The binder covers a patch of the target built around a beta strand, the loop that follows it and a neighboring helix. The target is a methyltransferase small domain-containing protein from Rhodobacterales, possibly just one domain of it, and the binder is a nanobody. Every structure and outcome here is a computer prediction, with no laboratory measurement behind it.

Target sequence: MNTAIRTLPDPETLVLSDKIKVPEAVTKDPIIGQELTVSEEVSAESWLTSILRSQDVIEIGCDVGRRAAYLSQVARRIVCTDTEAKRRTFAEQTIAMNRVCNTVVVDDLKPEDLALGDVLLLNSRRPISQKHLDAISDRPTRMIVVLGPLSKELARDILSAGYEYCSEFSRGAVFCAEAA

Starting nanobody: QVQLVETGGGLVQAGGSLRLSCAASGRTIEDYVMAWFRQAPGTEREFVALIGIFGFAKYADSVKGRFVISRDNDKNMAYLQMNSLKSEDTAIYYCGAVEGGSFKELVYPSAYDYWGQGTQVTVSS

Predicted structure:
């Protein structure tokens, strides 16, 4: 009998790695590489990792996959996409080179598939397709987290769908399907 | 290392108006939720209003429609415009700041990391 199964580490005592490797081609890309050097560190806001712990996450705007690879350490699973194919290819490479097992990058995330998540994570620094914005009106997840700038239009769309603006932090806003 | 200083308190007759200011130093407030609380003698500090990082405002039911909270990140200031003042608004008003949280928890004083020293508002009948 293997008793190690009974003594799994307490998740709260795990040290999260913030050193996510990206393909060399990312750092050499004249546009993406420059954006990477000026973007914020993906290392966790403690609030974001706390919210996403053990959750099924849908990420829109995964960029080159750095955030998804980091959050894979706390989320149950992540499905992510980006409108730009080059970034999706880089994200797949990032996921593979960091040995991430619970994250998949999809080329064509259908609007109805948003409902497969507990949390919809929107990176507002990346384009969000209209089909995904329209799908928000169906309240597909119990929570929406917006990372980056929160436009009045996006906030209105989320609120009009019946979400409540329940929390905010310096780098993100949280909308909940129910007040509680 | 945020220091907060409230000003604008004083004596006013019922039905009058006052504008409180909260001057911040040490750090810019653009990354902070800013709030006003008040405390009358013999009571606990109670929530009045908050304004979020992205401009969302929330009010206690007792002041809704009469008070307006605002922020000016360029001047590093938060404000509380108090109109139609009543005698029950008499209290010491405190400005608080925190880097974020749940709005349900942000109505409690324990959610805030930084406080000013308070400014007295007295509403006479």
């Amino acid at each position: 009998m293997n008793t190690a199964i009974r003594t799994l580490p307490d998740p709260e005592t795990l040290v999260l790695s913030d050193k996510i490797k990206v393909p060399e081609a990312v750092t050499k890309d004249p546009i993406i590489g420059q954006e990477l050097t000026v973007s914020e560190e993906v290392s966790a806001e403690s609030w974001l990792t706390s919210i996403l712990r053990s959750q099924d996450v849908i990420e829109i705007g995964c960029d080159v996959g750095r955030r998804a690879a980091y959050l894979s350490q706390v989320a149950r699973r992540i499905v992510c996409t980006d409108t730009e194919a080059k970034r999706r290819t880089f994200a797949e490479q990032t996921i593979a080179m960091n040995r991430v097992c619970n994250t998949v990058v999809v080329d064509d995330l259908k609007p109805e598939d948003l409902a497969l998540g507990d949390v919809l994570l929107l990176n507002s620094r990346r384009p969000i397709s209209q089909k995904h914005l329209d799908a928000i009106s169906d309240r597909p997840t119990r929570m929406i987290v917006v990372l980056g700038p929160l436009s009045k239009e996006l906030a209105r769309d989320i609120l009009s769908a019946g979400y409540e603006y329940c929390s905010e932090f310096s780098r993100g806003a949280v909308f909940c399907a129910e007040a509680a | 290392q945020v220091q907060l200083v409230e000003t604008g308190g004083g004596l006013v007759q019922a039905g009058g108006s006052l504008r409180l200011s909260c001057a911040a130093s040490g750090r810019t407030i653009e990354d902070y939720v800013m709030a006003w609380f008040r405390q009358a003698p013999g009571t606990e500090r109670e929530f009045v209003a908050l304004i979020g990082i992205f401009g969302f405002a929330k009010y206690a039911d007792s002041v809704k429609g009469r008070f307006v909270i605002s922020r000016d990140n360029d001047k590093n200031m938060a404000y509380l415009q108090m109109n139609s003042l009543k005698s029950e608004d008499t209290a010491i008003y405190y400005c608080g700041a925190v880097e974020g949280g749940s709005f349900k928890e942000l109505v409690y004083p324990s959610a805030y990391d930084y406080w000013g020293q308070g400014t007295q508002v007295t509403v006479s009948s």

Numbering is sequential along each chain and follows no antibody scheme. All changes are in the binder, and residues numbered 150 and above belong to the target. Each step modifies the baseline, the best design so far, which carries forward unless replaced.

## Step 1: Position 102

Aspartate goes in place of Ser102, a CDR3 residue that grazes target Cys166 and Ser167. Is this variant worth synthesizing for tighter binding?

Probably not, as predicted binding looks unchanged. Asp102 makes the same light contacts, so its charge probably has little to engage. A new backbone hydrogen bond between binder Glu99 and target Ser170 brings no evident gain.

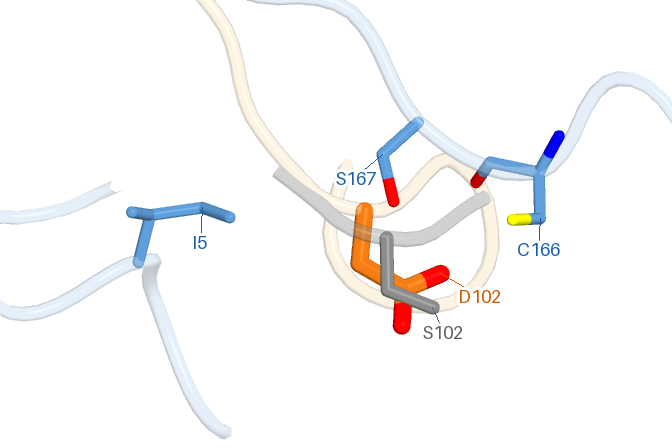
Aspartate in place of Ser102 near Cys166 and Ser167, with the old side chain gray, the new one orange and target residues blue. In every panel, a dashed line is a polar contact in that particular model; the text goes by what most predictions agree on, which may be fewer bonds.

## Step 2: Positions 99, 101 and 103

CDR3 takes isoleucine in place of Glu99 and valine in place of both Gly101 and Phe103. Glu99 brushes Phe169 and Ser170, while the backbones of Gly101 and Phe103 hydrogen-bond to those of Glu168 and Cys166. Phe103 also lies along Tyr165 through Glu168. What happens to affinity?

Predicted affinity falls, and no reliable pose emerges. Branching at 101 may disturb the backbone pairing, and valine covers less surface than phenylalanine, but the effects cannot be separated.

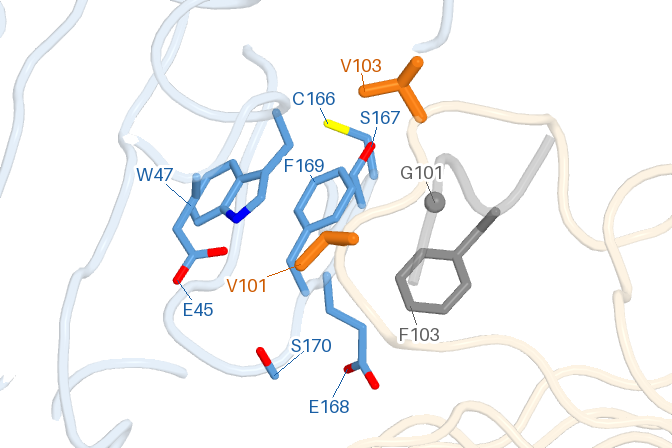
Valines at 101 and 103, overlaid on the baseline pose beside target Cys166 through Ser170.

## Step 3: Positions 31, 100 and 103

Next come glutamate in place of CDR1's Asp31, arginine in place of Gly100 and leucine in place of Phe103. Asp31 rests on Ser170, Gly100 skims Glu168 and Phe169, and Phe103 covers the strand. Does this variant bind less well than the baseline?

Yes, less well in the prediction, and its placement is uncertain. Arginine may not fit where glycine sat, or the aromatic ring may be missed.

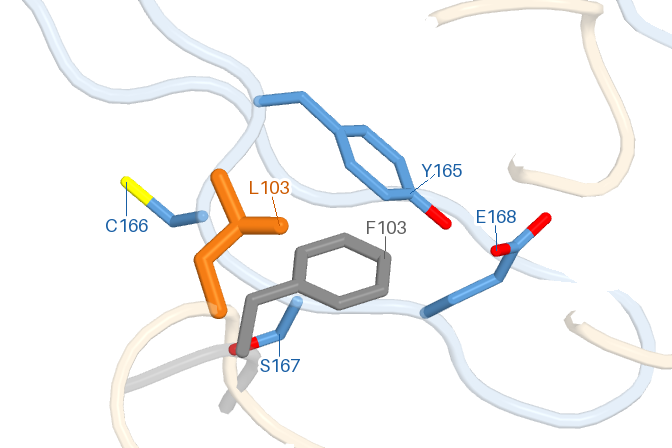
Leucine in place of Phe103, with target Tyr165 through Glu168.

## Step 4: Positions 52, 53 and 100

This variant has histidine in place of Gly52 and asparagine in place of Ile53, both in CDR2, plus isoleucine in place of Gly100. Both glycines lightly touch Glu168. Ile53 packs against Glu168 and Phe169, and its backbone hydrogen-bonds to Glu168. Is the combination affinity-enhancing, affinity-reducing or neutral?

Affinity-reducing, by prediction, with no dependable pose. Crowding around Glu168 and loss of nonpolar packing are both plausible causes.

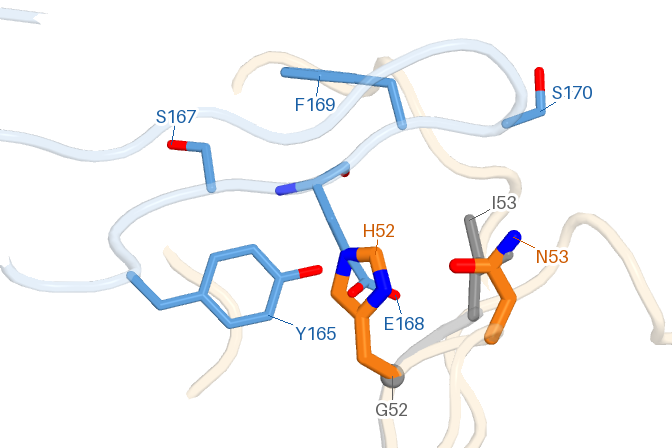
Asn53 and His52, overlaid on the baseline pose near target Glu168 and Phe169.

## Step 5: Position 52

The only change is valine in place of Gly52, at the edge of target Glu168. Would it be worth making for a tighter binder?

No, it is expected to bind worse, and the complex is not confidently modelled. This position probably lacks room for a side chain, or needs a backbone shape that glycine adopts easily.

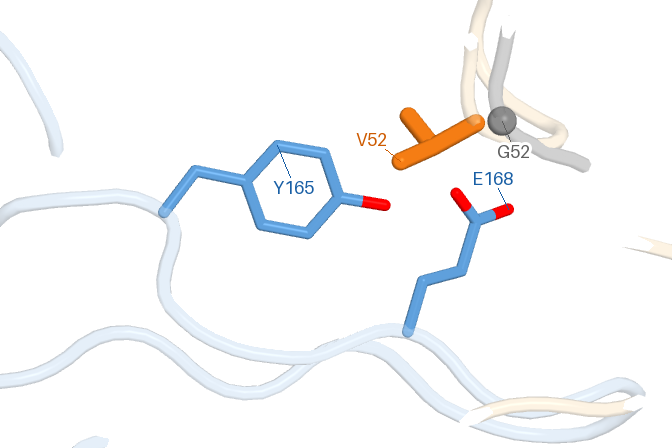
Valine in place of Gly52, with target Tyr165 and Glu168.

## Step 6: Position 33

CDR1 takes alanine in place of Val33, which only brushes Glu168. How does affinity respond?

Predicted affinity rises, and this becomes the baseline. Ala33 still just brushes Glu168, but binder Phe56 gains contact with Leu159 and Phe175, while Phe103 loses its packing against Ser167. The smaller side chain may let the loops settle closer to the target's nonpolar surface.

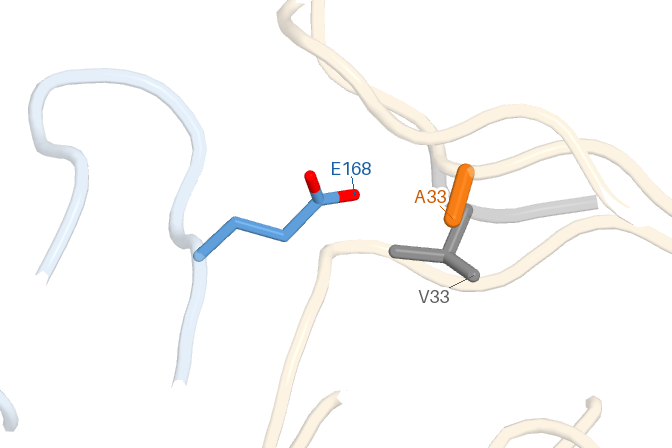
Alanine in place of Val33, beside target Glu168.

## Step 7: Positions 54, 56 and 103

Three rings are exchanged: asparagine in place of Phe54, tryptophan in place of Phe56 and tyrosine in place of Phe103. In CDR2, Phe54 contacts Leu150, Glu168, Gly172 and Ala173, and Phe56 contacts Leu150, Leu159, Tyr165 and Phe175. Phe103 lies against Tyr165 and Glu168. Is binding weaker than the baseline's?

Yes, it is predicted to be much weaker, with no trustworthy pose. Asparagine would give up broad ring packing, and tryptophan might overfill its site, though no single change can be blamed.

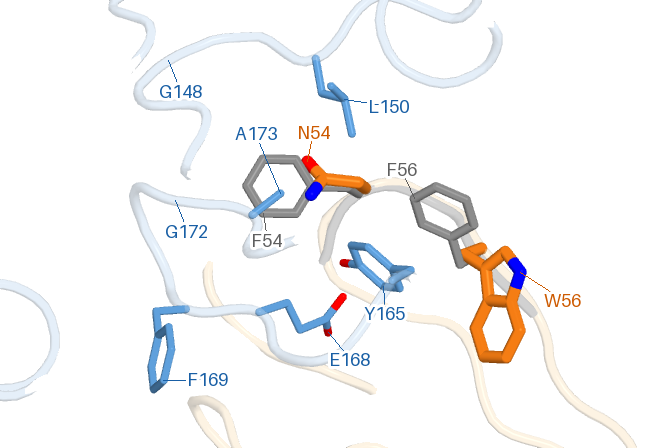
Asn54 and Trp56, overlaid on the baseline pose near target Leu150, Tyr165 and Ala173.

## Step 8: Position 106

Valine goes in place of Leu106, a CDR3 residue in marginal contact with Glu168. Does this enhance affinity, reduce it or leave it alone?

It sharply reduces predicted affinity, and the pose becomes uncertain. So faint a contact does not explain the drop. Leucine may support the shape of CDR3 in a way the shorter valine cannot.

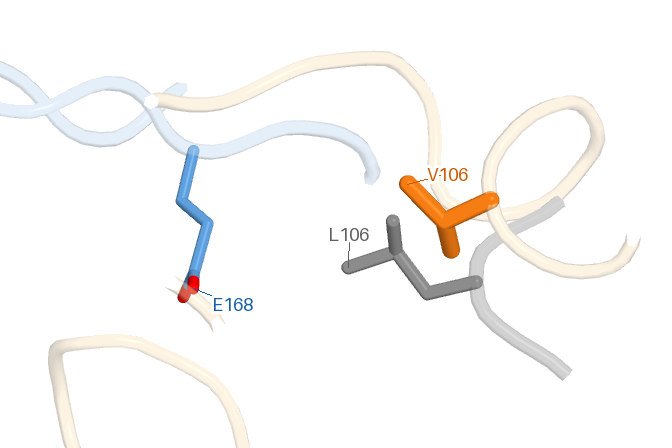
Valine in place of Leu106, near target Glu168.

## Step 9: Position 53

Here leucine stands in place of Ile53, which hydrogen-bonds to Glu168 and packs against it and Phe169. Does the variant merit synthesis as a tighter binder?

No, modelled binding is worse and no firm placement is found. The two residues are equal in size, so the position of the branch probably matters.

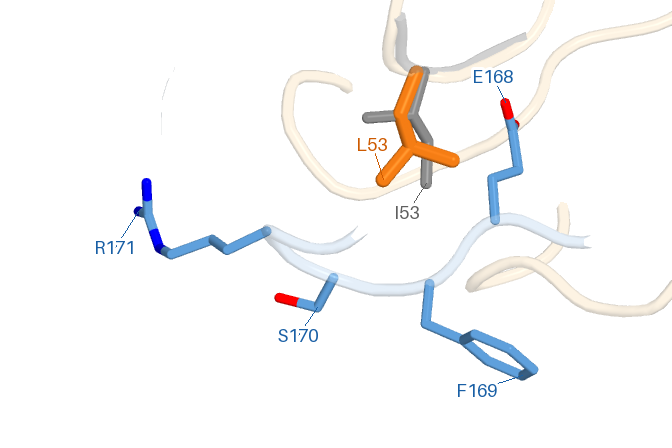
Leucine in place of Ile53, with target Glu168 through Arg171.

## Step 10: Positions 31, 33 and 101

The changes are glycine in place of Asp31, asparagine in place of Ala33 and alanine in place of Gly101. Asp31 meets Ser170, Ala33 grazes Glu168, and Gly101 pairs with the Glu168 backbone. Where does affinity go?

Predicted affinity falls steeply, without a reliable pose. Added bulk at 33 and 101 may crowd the strand, and glycine at 31 removes a contacting side chain.

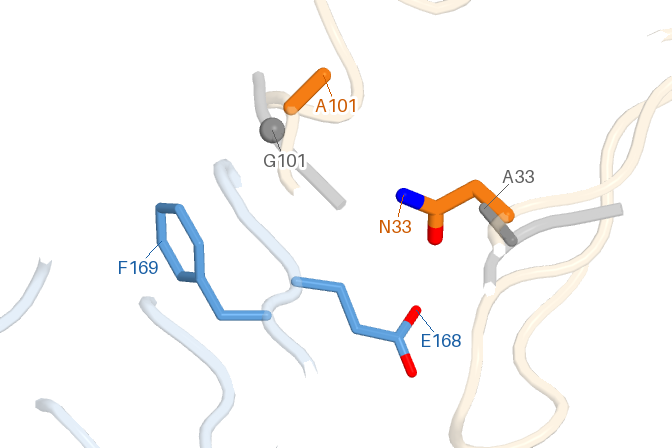
Ala101 and Asn33, with target Glu168 and Phe169.

## Step 11: Position 54

CDR2 takes tyrosine in place of Phe54, whose ring sits among Leu150, Glu168, Gly172 and Ala173. Does it bind less well?

No, it is predicted to bind about as well, so Phe54 stays. Tyrosine keeps the packing and adds hydrogen bonds to the backbones of Phe169 and Gly172. These may only repay the cost of taking its hydroxyl out of water.

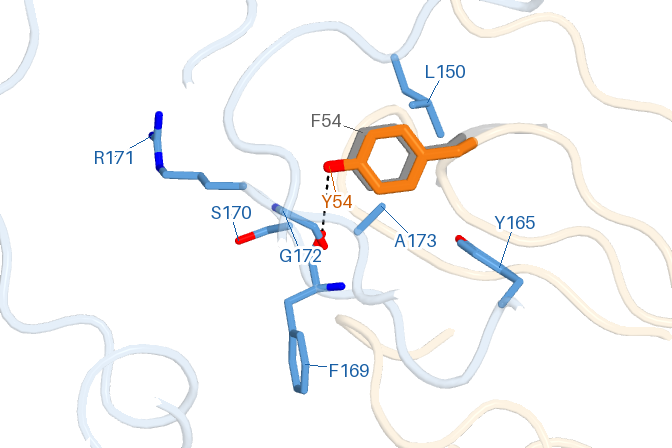
Tyrosine in place of Phe54, with target Leu150, Phe169, Gly172 and Ala173.

## Step 12: Position 103

Tryptophan goes in place of Phe103, which packs against Tyr165 and Glu168 and pairs with the Cys166 backbone. Enhancing, reducing or neutral for affinity?

Strongly enhancing, in the prediction, and this is the new baseline. Trp103 retains those contacts and also packs against Cys166. Its broader ring probably covers the strand more fully.

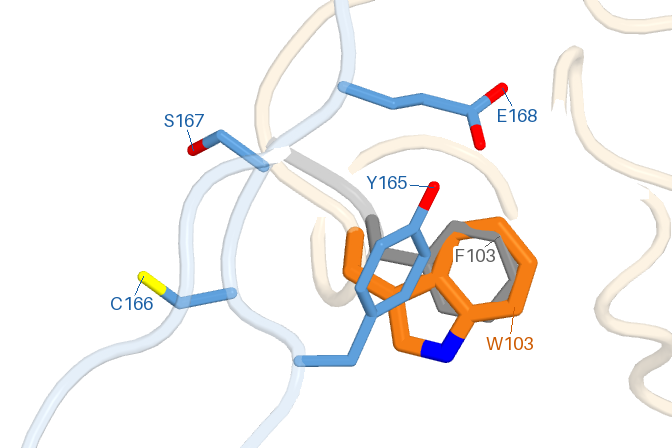
Tryptophan in place of Phe103, along target Tyr165 through Glu168.

## Step 13: Position 53 with Trp103

Leucine in place of Ile53 is now tried with Trp103 present. Ile53 still contacts Glu168 and Phe169. Is this version worth making for tighter binding?

No, it is expected to bind worse. Leu53 keeps the hydrogen bond and packing and even reaches Ser170, so the contacts do not explain the loss. Both leucine results suggest a preference for isoleucine's shape.

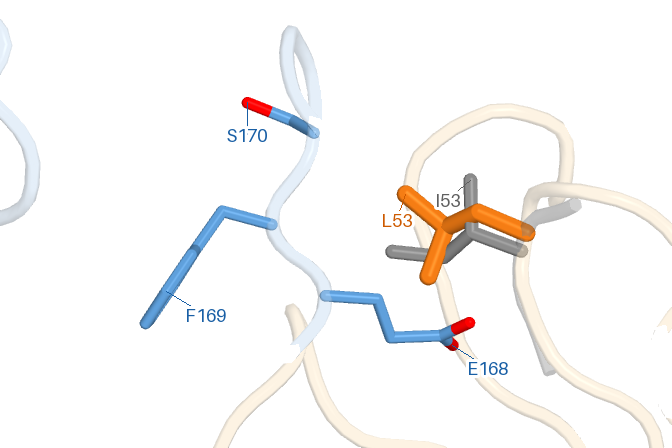
Leucine in place of Ile53, beside target Glu168, Phe169 and Ser170.

## Step 14: Positions 31, 54 and 101

This step puts threonine in place of Asp31, leucine in place of Phe54 and asparagine in place of Gly101. The old residues meet Ser170, the hollow by Leu150 and Ala173, and the Glu168 backbone, respectively. What becomes of affinity?

Computed affinity drops heavily, and no convincing pose remains. Leucine may fill the hollow poorly, or asparagine may strain the backbone pairing.

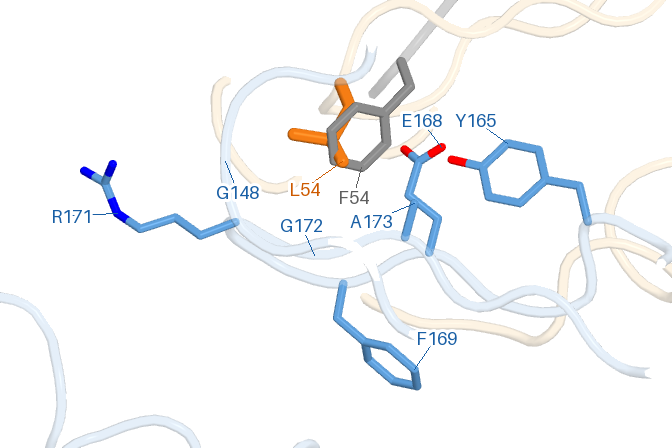
Leucine in place of Phe54, with target Glu168, Gly172 and Ala173.

## Step 15: Position 102

Glycine goes in place of Ser102, which skims Cys166 and Ser167. Is binding any weaker?

No, it is predicted to be about the same, and Ser102 stays. Glycine keeps the same light contacts, suggesting again that this side chain contributes little.

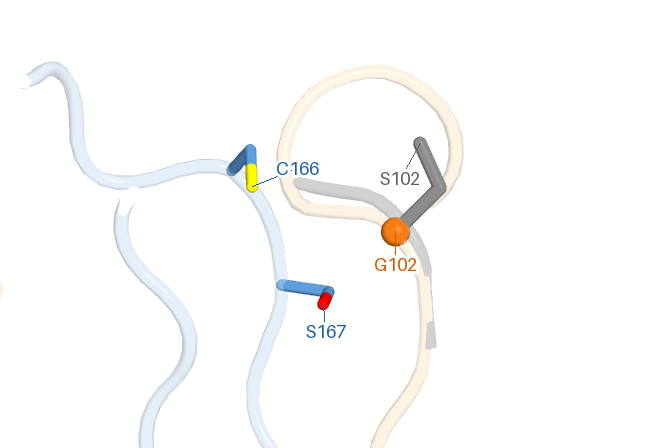
Glycine in place of Ser102, near target Cys166 and Ser167.

## Step 16: Positions 31, 101 and 102

The variant carries tryptophan in place of Asp31, serine in place of Gly101 and threonine in place of Ser102. The old residues touch Ser170, the Glu168 backbone, and Cys166 and Ser167, respectively. Do the changes raise affinity, lower it or neither?

They greatly lower predicted affinity. Yet these contacts persist and Trp31 adds Arg171, leaving the loss unexplained. Strain at 101 is one possibility, but that change is not isolated.

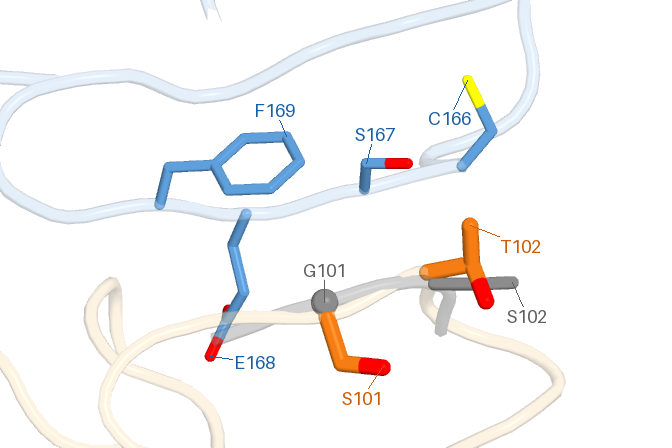
Ser101 and Thr102, along target Cys166 through Phe169.

## Step 17: Positions 54, 102 and 106

Tyrosine in place of Phe54 and aspartate in place of Ser102 join phenylalanine in place of Leu106. Phe54 fills its hollow, Ser102 grazes the strand, and Leu106 now has no consistent target contact. Is the combination worth synthesizing for tighter binding?

Yes, predicted binding improves, and all three enter the baseline. Tyr54 keeps the packing and hydrogen-bonds to the backbones of Phe169, Ser170 and Gly172. Asp102 remains peripheral, and Phe106 packs against Glu168. The first two were neutral alone on earlier baselines, which hints at Phe106, but the gain may need the combination.

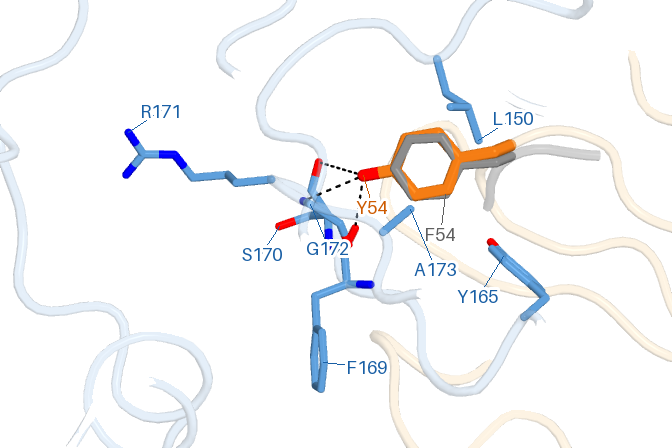
Tyrosine in place of Phe54, with target Leu150 and Phe169 through Ala173.

## Step 18: Positions 33, 52 and 56

Serine goes in place of Ala33, and leucine in place of both Gly52 and Phe56. Ala33 and Gly52 brush Glu168, while Phe56 lies against Leu150, Leu159 and Tyr165. What happens to affinity?

Predicted affinity falls a long way, and the pose is unreliable. Bulk at 52 is suspect given step 5, though losing the ring at 56 or adding polarity at 33 may contribute.

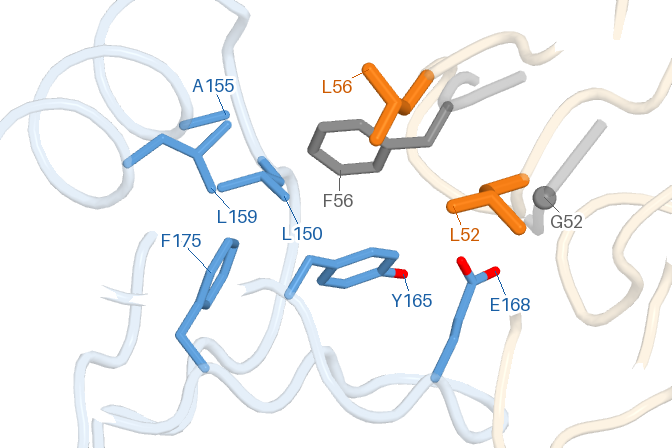
Leucines at 52 and 56, with target Leu150, Leu159, Tyr165 and Glu168.

## The resulting design

The best design overall comes from step 17 and differs from the start by Ala33, Tyr54, Asp102, Trp103 and Phe106. It is predicted to bind far better, with a confidently modelled interface.

Final nanobody: QVQLVETGGGLVQAGGSLRLSCAASGRTIEDYAMAWFRQAPGTEREFVALIGIYGFAKYADSVKGRFVISRDNDKNMAYLQMNSLKSEDTAIYYCGAVEGGDWKEFVYPSAYDYWGQGTQVTVSS

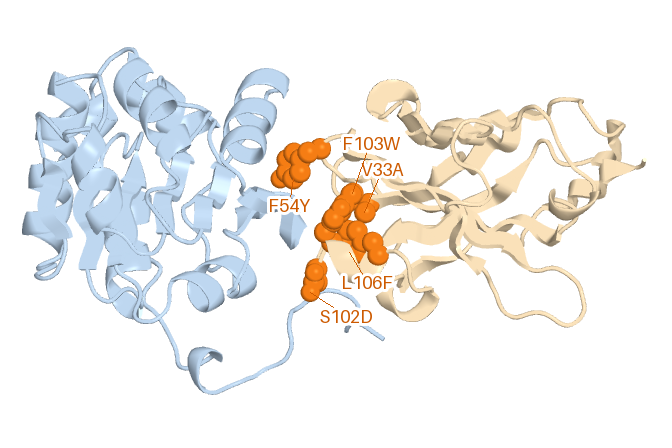
The whole final complex, with the target pale blue, the binder pale orange and the side chains that differ from the start as orange spheres.

## What this target wants

The predictions favor a binder that pairs its backbone with target Cys166 and Glu168, through positions 103 and 101, and surrounds that strand with aromatic rings. Tryptophan suits 103, phenylalanine or tyrosine fills the hollow at 54, and phenylalanine at 56 covers Leu150, Leu159 and Tyr165. Phenylalanine at 106 adds packing on Glu168, though its separate benefit is untested.

Close to Glu168, they favor alanine at 33, glycine at 52 and isoleucine at 53. Position 102 tolerates serine, aspartate or glycine.

They disfavor bulk at 52, leucine at 53 and valine at 106. Variants that replace Asp31, Gly100 or Gly101, or remove a ring at 54, 56 or 103, also have lower predicted affinity, but always carry several changes, so the case for keeping each is less certain.